# Side-chain replacements in a minibinder against a Bacteroides amidase

The site on this N-acetylmuramoyl-L-alanine amidase, from an unclassified Bacteroides, posed a problem of mixed chemistry. Hydrophobic side chains from a helix, strands and loops lay among serines, amides and an aspartate. A binder had to cover the nonpolar surface while leaving the polar groups with partners or with access to water.

Target sequence: MLLERVVKYLVIHCSAAHYGDAATPVYHFYIARDGHVRQRLPLSVQGCHAKGFDRCSVGICYEGGADSDGNPSDTRTLYQRYALHDLVNSLLQVFPEAKVVGHNRLQSYDRINRCPCFDVNTLFQ

Starting minibinder, 84 residues: GPVLTPEEQERAEPELYEKARALARVVLEQDPALAVTALLLIGAIVRALRGDERIPRERYRRLKRRARAFLAEAERRRRARARQ

Co-folded model of the target and the binder:
Amino acid sequence: MLLERVVKYLVIHCSAAHYGDAATPVYHFYIARDGHVRQRLPLSVQGCHAKGFDRCSVGICYEGGADSDGNPSDTRTLYQRYALHDLVNSLLQVFPEAKVVGHNRLQSYDRINRCPCFDVNTLFQ
Amino acid sequence: GPVLTPEEQERAEPELYEKARALARVVLEQDPALAVTALLLIGAIVRALRGDERIPRERYRRLKRRARAFLAEAERRRRARARQ
Repeated sequence: MLLERVVKYLVIHCSAAHYGDAATPVYHFYIARDGHVRQRLPLSVQGCHAKGFDRCSVGICYEGGADSDGNPSDTRTLYQRYALHDLVNSLLQVFPEAKVVGHNRLQSYDRINRCPCFDVNTLFQ
Repeated sequence: GPVLTPEEQERAEPELYEKARALARVVLEQDPALAVTALLLIGAIVRALRGDERIPRERYRRLKRRARAFLAEAERRRRARARQ
């Protein structure tokens, strides 16, 4: 089976980067602080999470990205770390040519320049 | 022993890879009841295959059993949909 769109990127987000945005992003997957993974869009449908890249990507967001003072921070719980690692590596089996990137690598403006607040290359170690 | 022997590992790796590929095809069918569980099971298989050491025997047995059971359930759901 093939999708009607080509997935070139798996884009990793944290929810805090969009805190206060007028429009809520729409990700394919959302990972709650307890590690529960929810699929919010079919893979065949483009999201709304990375302007200019939505058509060619899958959006994956973890709940967090800001510490108690509101500063950008890697707030992933242990459960989120496991779930994100497994989810991303599983999606690479589905889309073996996709590249895993942080949102900040594709776009860079105030809140996004830190998103997802950790080095996504650690998902391969 | 507690881990697969080298000969068992050599046979197990392609078998687990083929199960991961079958699970990936289930993901592409986009059944919302199955997709996340299939992805998480693929992740567990990939994690076992990426280890530097031979897979613990009980982990291998559990991965096989879970993948087989899940793929059987996916097939049952596929057949039920085709009868509608």

Every structure and binding outcome here was computed, and none came from measurement. Each candidate was made from the best design so far, called the parent, and compared with it. Replacements, all in the binder, were carried forward only where stated.

## 1. V27I and I42L

I'd call V27I with I42L a predicted loser for binding. In the parent, binder Val27 rested against target Val94, and binder Ile42 against target Ser90 and Gln93. The candidate could not be placed reliably on the target. Both replacements preserved hydrophobicity, so shape may have mattered at one position or both.

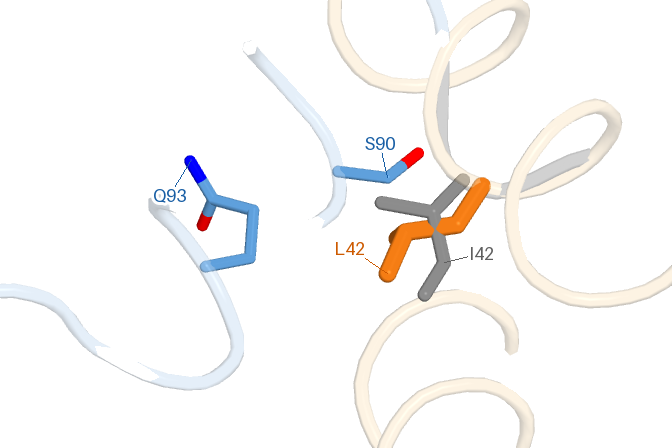
I42L beside target Ser90 and Gln93, with the old side chain gray, the new one orange and target residues blue. Throughout, dashed lines are the polar contacts of just the one model drawn; the description keeps to bonds found in a majority of the models.

## 2. L28V and A35F

The predicted effect of L28V with A35F was strongly unfavorable. Binder Leu28 had nestled among target Met1, Leu3, Val94 and Phe95, while binder Ala35 grazed target Gln39. No dependable complex emerged. Valine may have fallen short of the hydrophobic cluster, or phenylalanine may have crowded its surroundings.

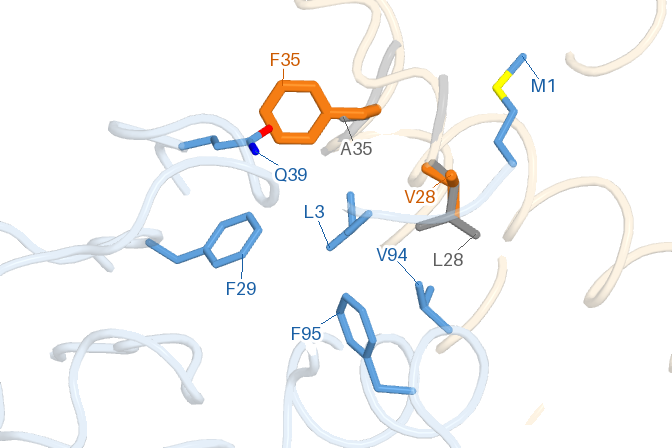
L28V and A35F overlaid on the parent's pose, near target Leu3, Gln39, Val94 and Phe95.

## 3. R50Q

For R50Q, the computed verdict was a large loss. Binder Arg50 had formed a hydrogen bond with target Asn89, which the shorter glutamine might not have maintained. With the candidate's placement uncertain, however, the contacts did not explain so large a drop.

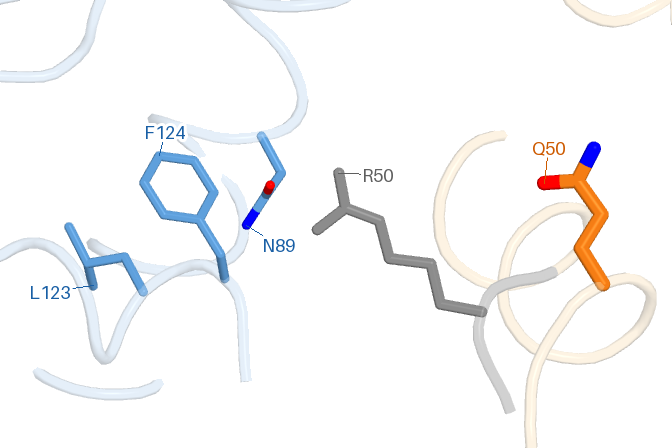
R50Q overlaid on the parent's pose, near target Asn89, Leu123 and Phe124.

## 4. L39A and R47H

The variant with L39A and R47H was predicted to bind much less strongly. Binder Leu39 had contacted target Phe29, Leu87, Ser90 and Leu91, and binder Arg47 had formed a salt bridge with target Asp86. The new arrangement was unresolved. Alanine offers little packing surface and histidine is mostly uncharged, so either could have been responsible.

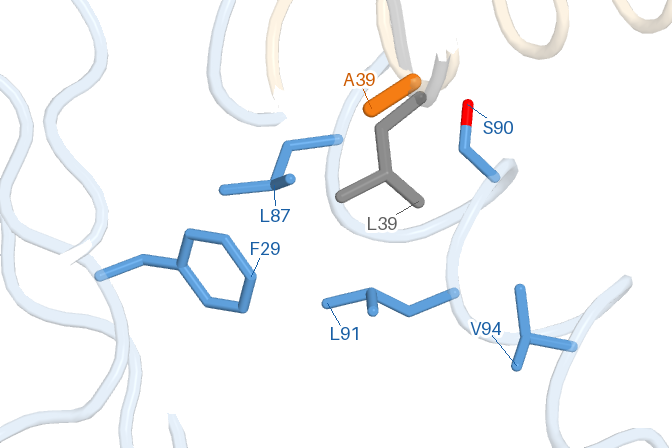
L39A superimposed on the parent's pose, among target Phe29, Leu87, Ser90 and Leu91.

## 5. L28F and A44I

I'd call L28F with A44I a heavy loser in the prediction. Binder Leu28 had occupied the cluster around target Leu3 and Val94, whereas binder Ala44 had no lasting target contact. No trustworthy placement was found. A rigid ring may have fitted the cluster poorly, although the isoleucine could also have contributed.

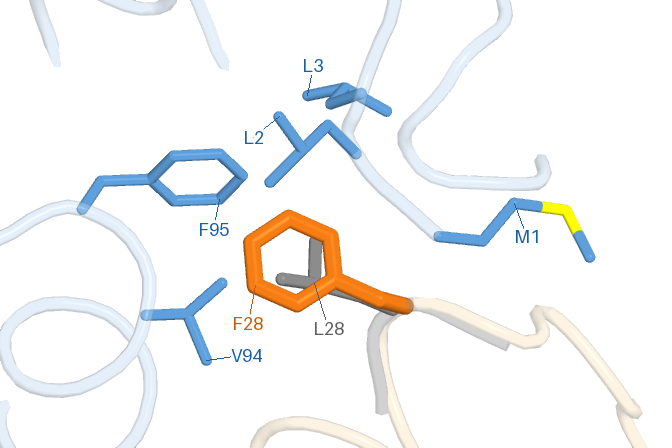
L28F beside target Met1, Leu2, Leu3, Val94 and Phe95.

## 6. Q30K

The modelled effect of Q30K was unfavorable for binding. From a binder loop, Gln30 had hydrogen-bonded to the backbone of target Leu43 and Ser44, and to the Ser44 side chain. The candidate's position remained uncertain. An amide both donates and accepts hydrogen bonds while lysine's side chain only donates, which plausibly made it a poor substitute.

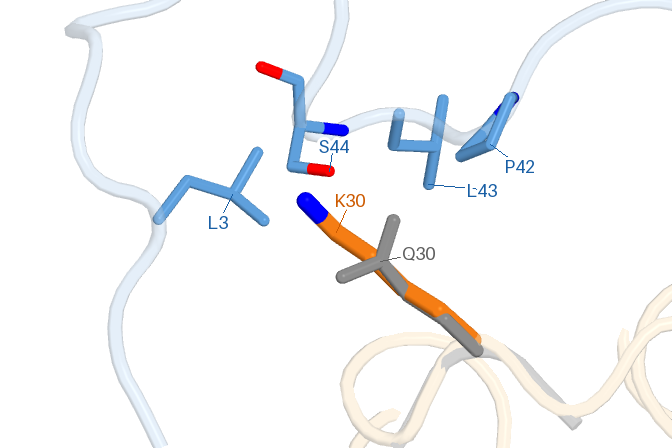
Q30K overlaid on the parent's pose, near target Leu3, Leu43 and Ser44.

## 7. L39T and G43R

For L39T with G43R, the predicted verdict was a large loss. Binder Leu39 and Gly43 had both made backbone hydrogen bonds to target Ser90, a sign of close approach between helices. No reliable complex was obtained. Threonine may have underfilled the leucine's hydrophobic space, or arginine may have lacked room where glycine had sat.

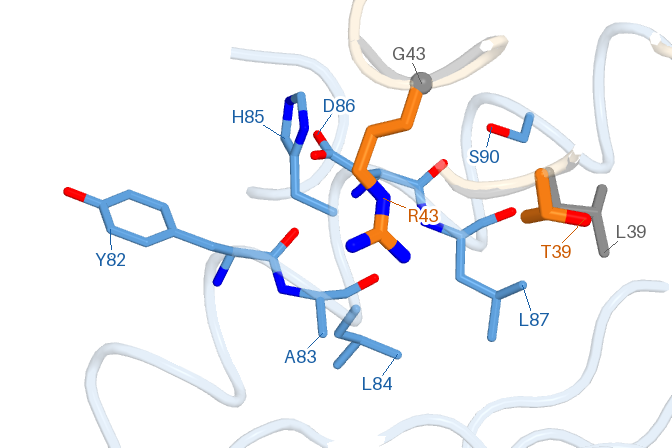
L39T and G43R laid onto the parent's pose, beside target residues including Asp86, Leu87 and Ser90.

## 8. V36F and R50M

The variant with V36F and R50M was expected to bind less strongly. Binder Val36 had touched target Val37 on a strand, and binder Arg50 had bonded to target Asn89. The new contacts could not be established. The ring may have been too bulky, but its effect could not be separated from that of methionine.

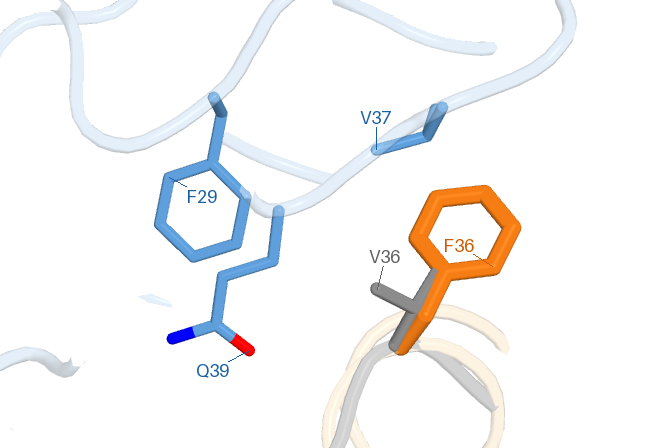
V36F overlaid on the parent's pose, near target Phe29, Val37 and Gln39.

## 9. T37P

I'd call T37P a predicted winner for binding. Neither threonine nor proline at binder position 37 made persistent contact with the target, so contacts did not explain the gain. Proline restricts the backbone and might have steadied the early part of the second helix. This candidate became the parent.

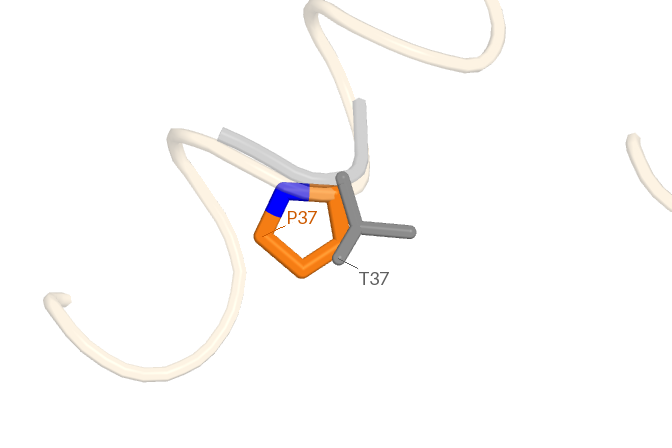
T37P in the binder, with no target residue close enough to be drawn.

## 10. V36L and R50Q

The predicted effect of V36L with R50Q was strongly favorable. Binder Val36 had contacted target Val37 and Gln39 in this parent, and Leu36 kept both while also reaching target Phe29. Binder Gln50 gave up arginine's hydrogen bond to target Asn89 and only brushed that residue and His85.

Leucine's longer hydrophobic reach was a plausible source of the gain, but it was never tested alone. R50Q by itself had fared badly in candidate 3, suggesting that its effect depended on context or was outweighed here. Both replacements joined T37P in the new parent.

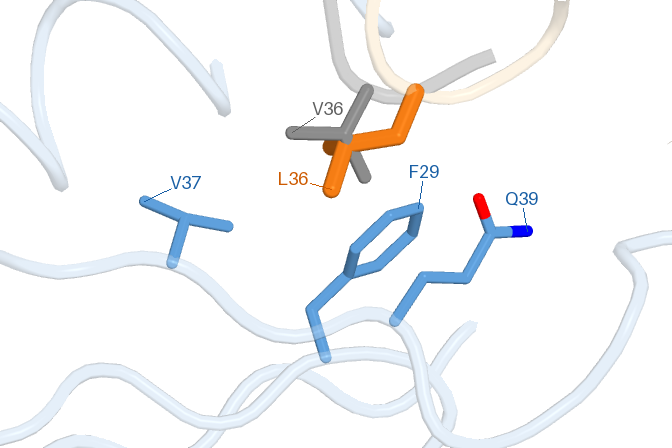
V36L beside target Phe29, Val37 and Gln39.

## 11. R21M and L39S

For R21M with L39S, the computed verdict was a large loss. Binder Arg21 had no stable target contact, whereas binder Leu39 lay against target Phe29, Ser90 and Leu91. The candidate had no convincing placement. A small polar serine in that hydrophobic space was the likelier cause, in keeping with candidates 4 and 7, though each included a second replacement.

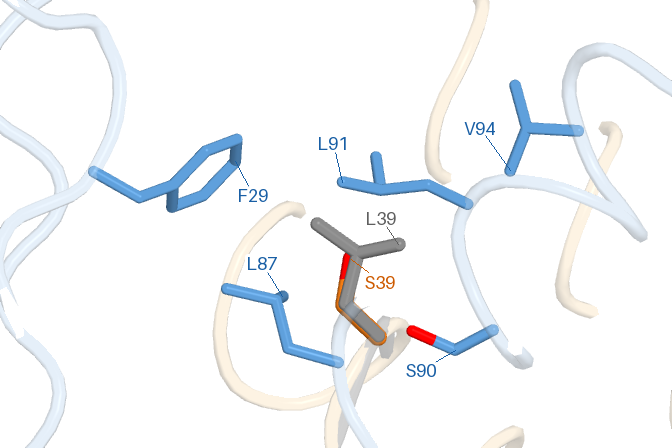
L39S superimposed on the parent's pose, among target Phe29, Leu87, Ser90 and Leu91.

## 12. L36Y and I42Y

The variant with L36Y and I42Y was predicted to bind far less strongly. Binder Leu36 had covered target Phe29, Val37 and Gln39, and binder Ile42 had met target Ser90 and Gln93. No clear binding geometry emerged. Either tyrosine may have been too large for a space that had accommodated an aliphatic side chain.

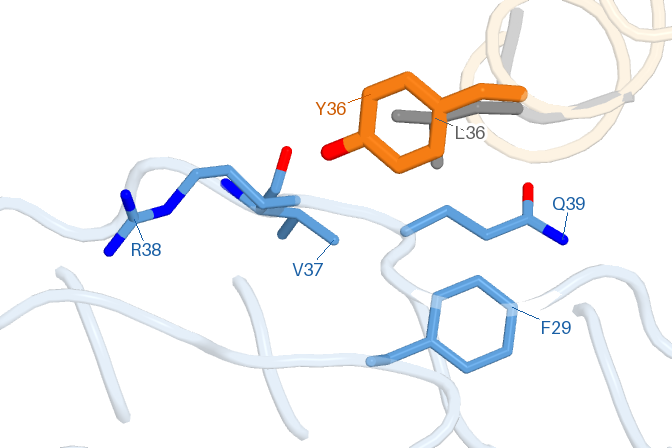
L36Y overlaid on the parent's pose, near target Phe29, Val37, Arg38 and Gln39.

## 13. R21P and E29D

I'd call R21P with E29D a predicted loser by a wide margin. Binder position 21 still had no regular target partner, and binder Asp29 skimmed target Met1 as glutamate had. Nearby, binder Gln30 lost its packing against target Leu3. Proline within the first helix may have distorted it and shifted the following loop, although the shorter acid could not be excluded.

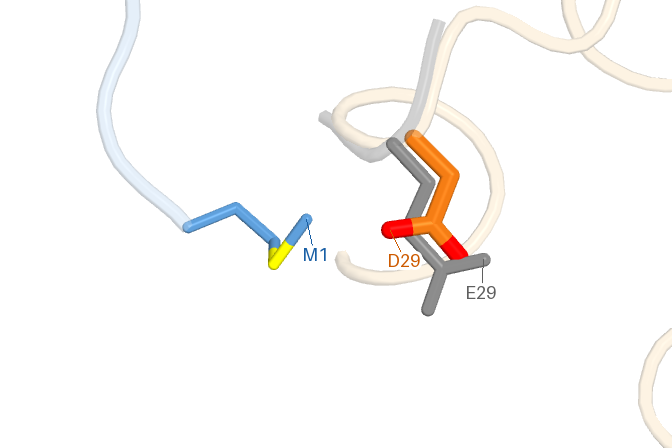
E29D beside target Met1.

## 14. L28F and R47K

The modelled effect of L28F with R47K was strongly unfavorable. Binder Leu28 had fitted against target Leu3, Val94 and Phe95, while binder Arg47 paired with target Asp86. As in candidate 5, a design containing Phe28 could not be positioned with confidence, casting further suspicion on the ring. Lysine kept the charge but lacked arginine's forked hydrogen-bonding group, which may also have mattered.

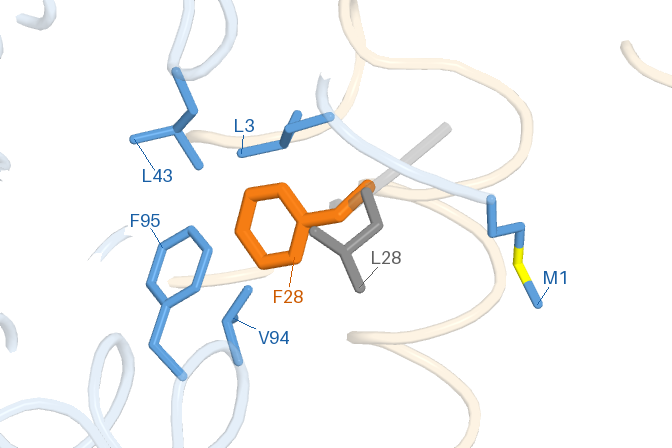
L28F laid onto the parent's pose, near target Leu3, Val94 and Phe95.

## 15. L36Y and Q50T

For L36Y with Q50T, the predicted verdict was a large loss. Binder Tyr36 retained contact with target Phe29 and Val37 but lost Gln39. Binder Thr50 no longer made glutamine's faint contacts with target His85 and Asn89. These modest changes did not fully explain the drop, though every candidate so far with a ring at position 36 had fared worse.

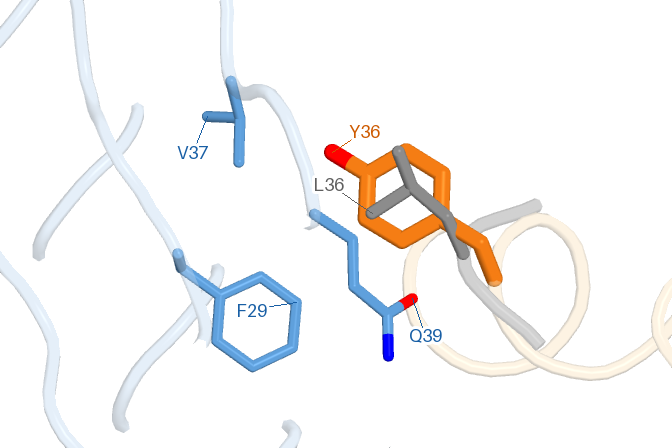
L36Y beside target Phe29, Val37 and Gln39.

## 16. A35V and R59E

The variant with A35V and R59E was expected to bind more strongly. Binder Val35 lightly touched target Leu43 as well as Gln39, which alanine had already grazed. Position 59, in the binder's third helix, made no sustained target contact before or after.

Elsewhere, binder Leu28 gained a hydrogen bond between its backbone and that of target Leu3, and binder Gln30 gained one to the backbone of target Met1. A small adjustment in seating may have helped, but neither replacement could be credited alone. Both were carried forward.

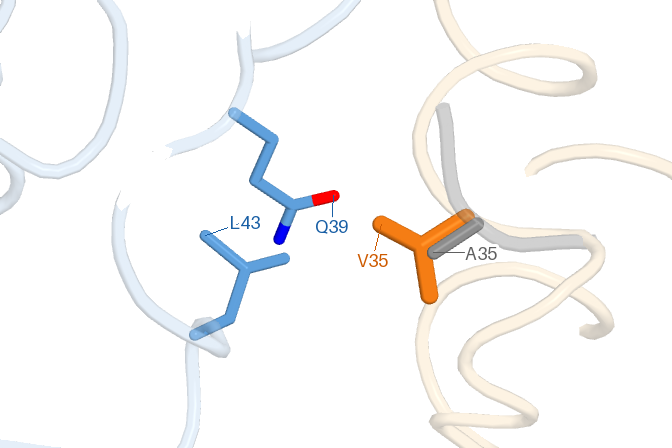
A35V beside target Gln39 and Leu43.

## 17. Q30K

I'd call Q30K a heavy predicted loser against this parent. Binder Gln30 had hydrogen-bonded to the backbone of target Met1 and Ser44 and to the Ser44 side chain, while leaning on Leu3. Lys30 merely rested against target Leu2. Together with candidate 6, this suggested that the amide's hydrogen bonds were valuable here.

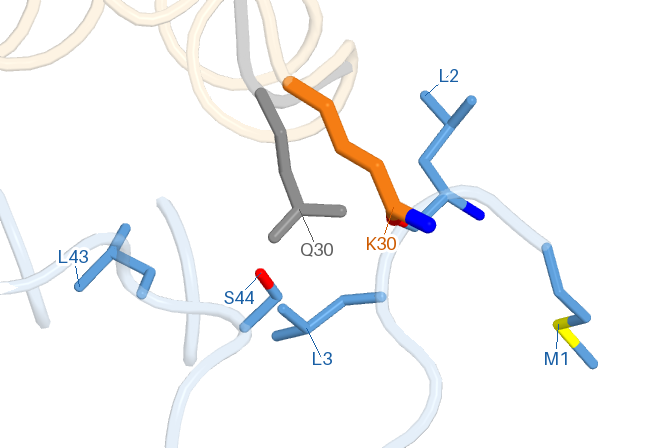
Q30K among target Met1, Leu2, Leu3, Leu43 and Ser44.

## What the target asked of a binder

The best design was candidate 16, which carried A35V, V36L, T37P, R50Q and R59E. It was predicted to bind far better than the start, and its interface was modelled with confidence.

Final sequence: GPVLTPEEQERAEPELYEKARALARVVLEQDPALVLPALLLIGAIVRALQGDERIPREEYRRLKRRARAFLAEAERRRRARARQ

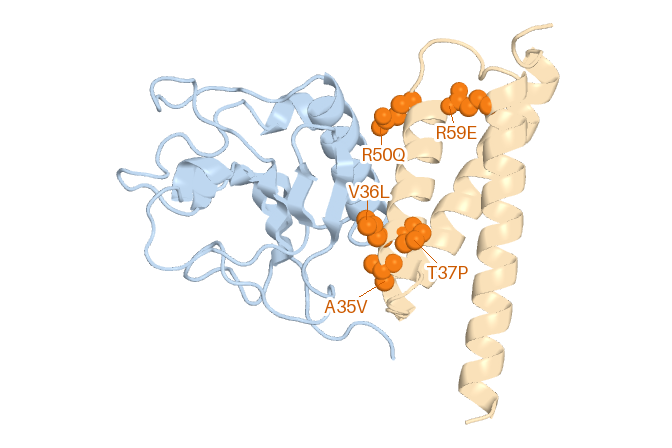
The final complex, with the target pale blue, the binder pale orange and side chains that differ from the start as orange spheres.

The predictions favored medium-sized aliphatic side chains at the heart of the interface. Binder Leu28 lay against target Leu3 and Val94, binder Leu36 against target Phe29 and Val37, and binder Leu39 among target Phe29, Leu87, Ser90 and Leu91. Binder Ala24, Val27, Ile42 and Val46 extended the cover along the target helix, and binder Leu40 met target Val37.

For polar partners, the predictions favored glutamine at binder position 30, bonding to target Met1 and Ser44. They also supported binder Arg47 opposite target Asp86, although it was only replaced alongside other residues. Away from direct contact, binder Pro37 was the one replacement with an isolated predicted benefit.

The clearest choice to avoid was lysine at binder position 30. Paired replacements also argued against small or polar residues at 39, valine at 28, aromatic rings at 28, 35, 36 or 42, arginine at 43 and proline at 21. Overall, the predictions favored hydrophobic side chains matched to the available space, bordered by suitable hydrogen-bond and charge partners.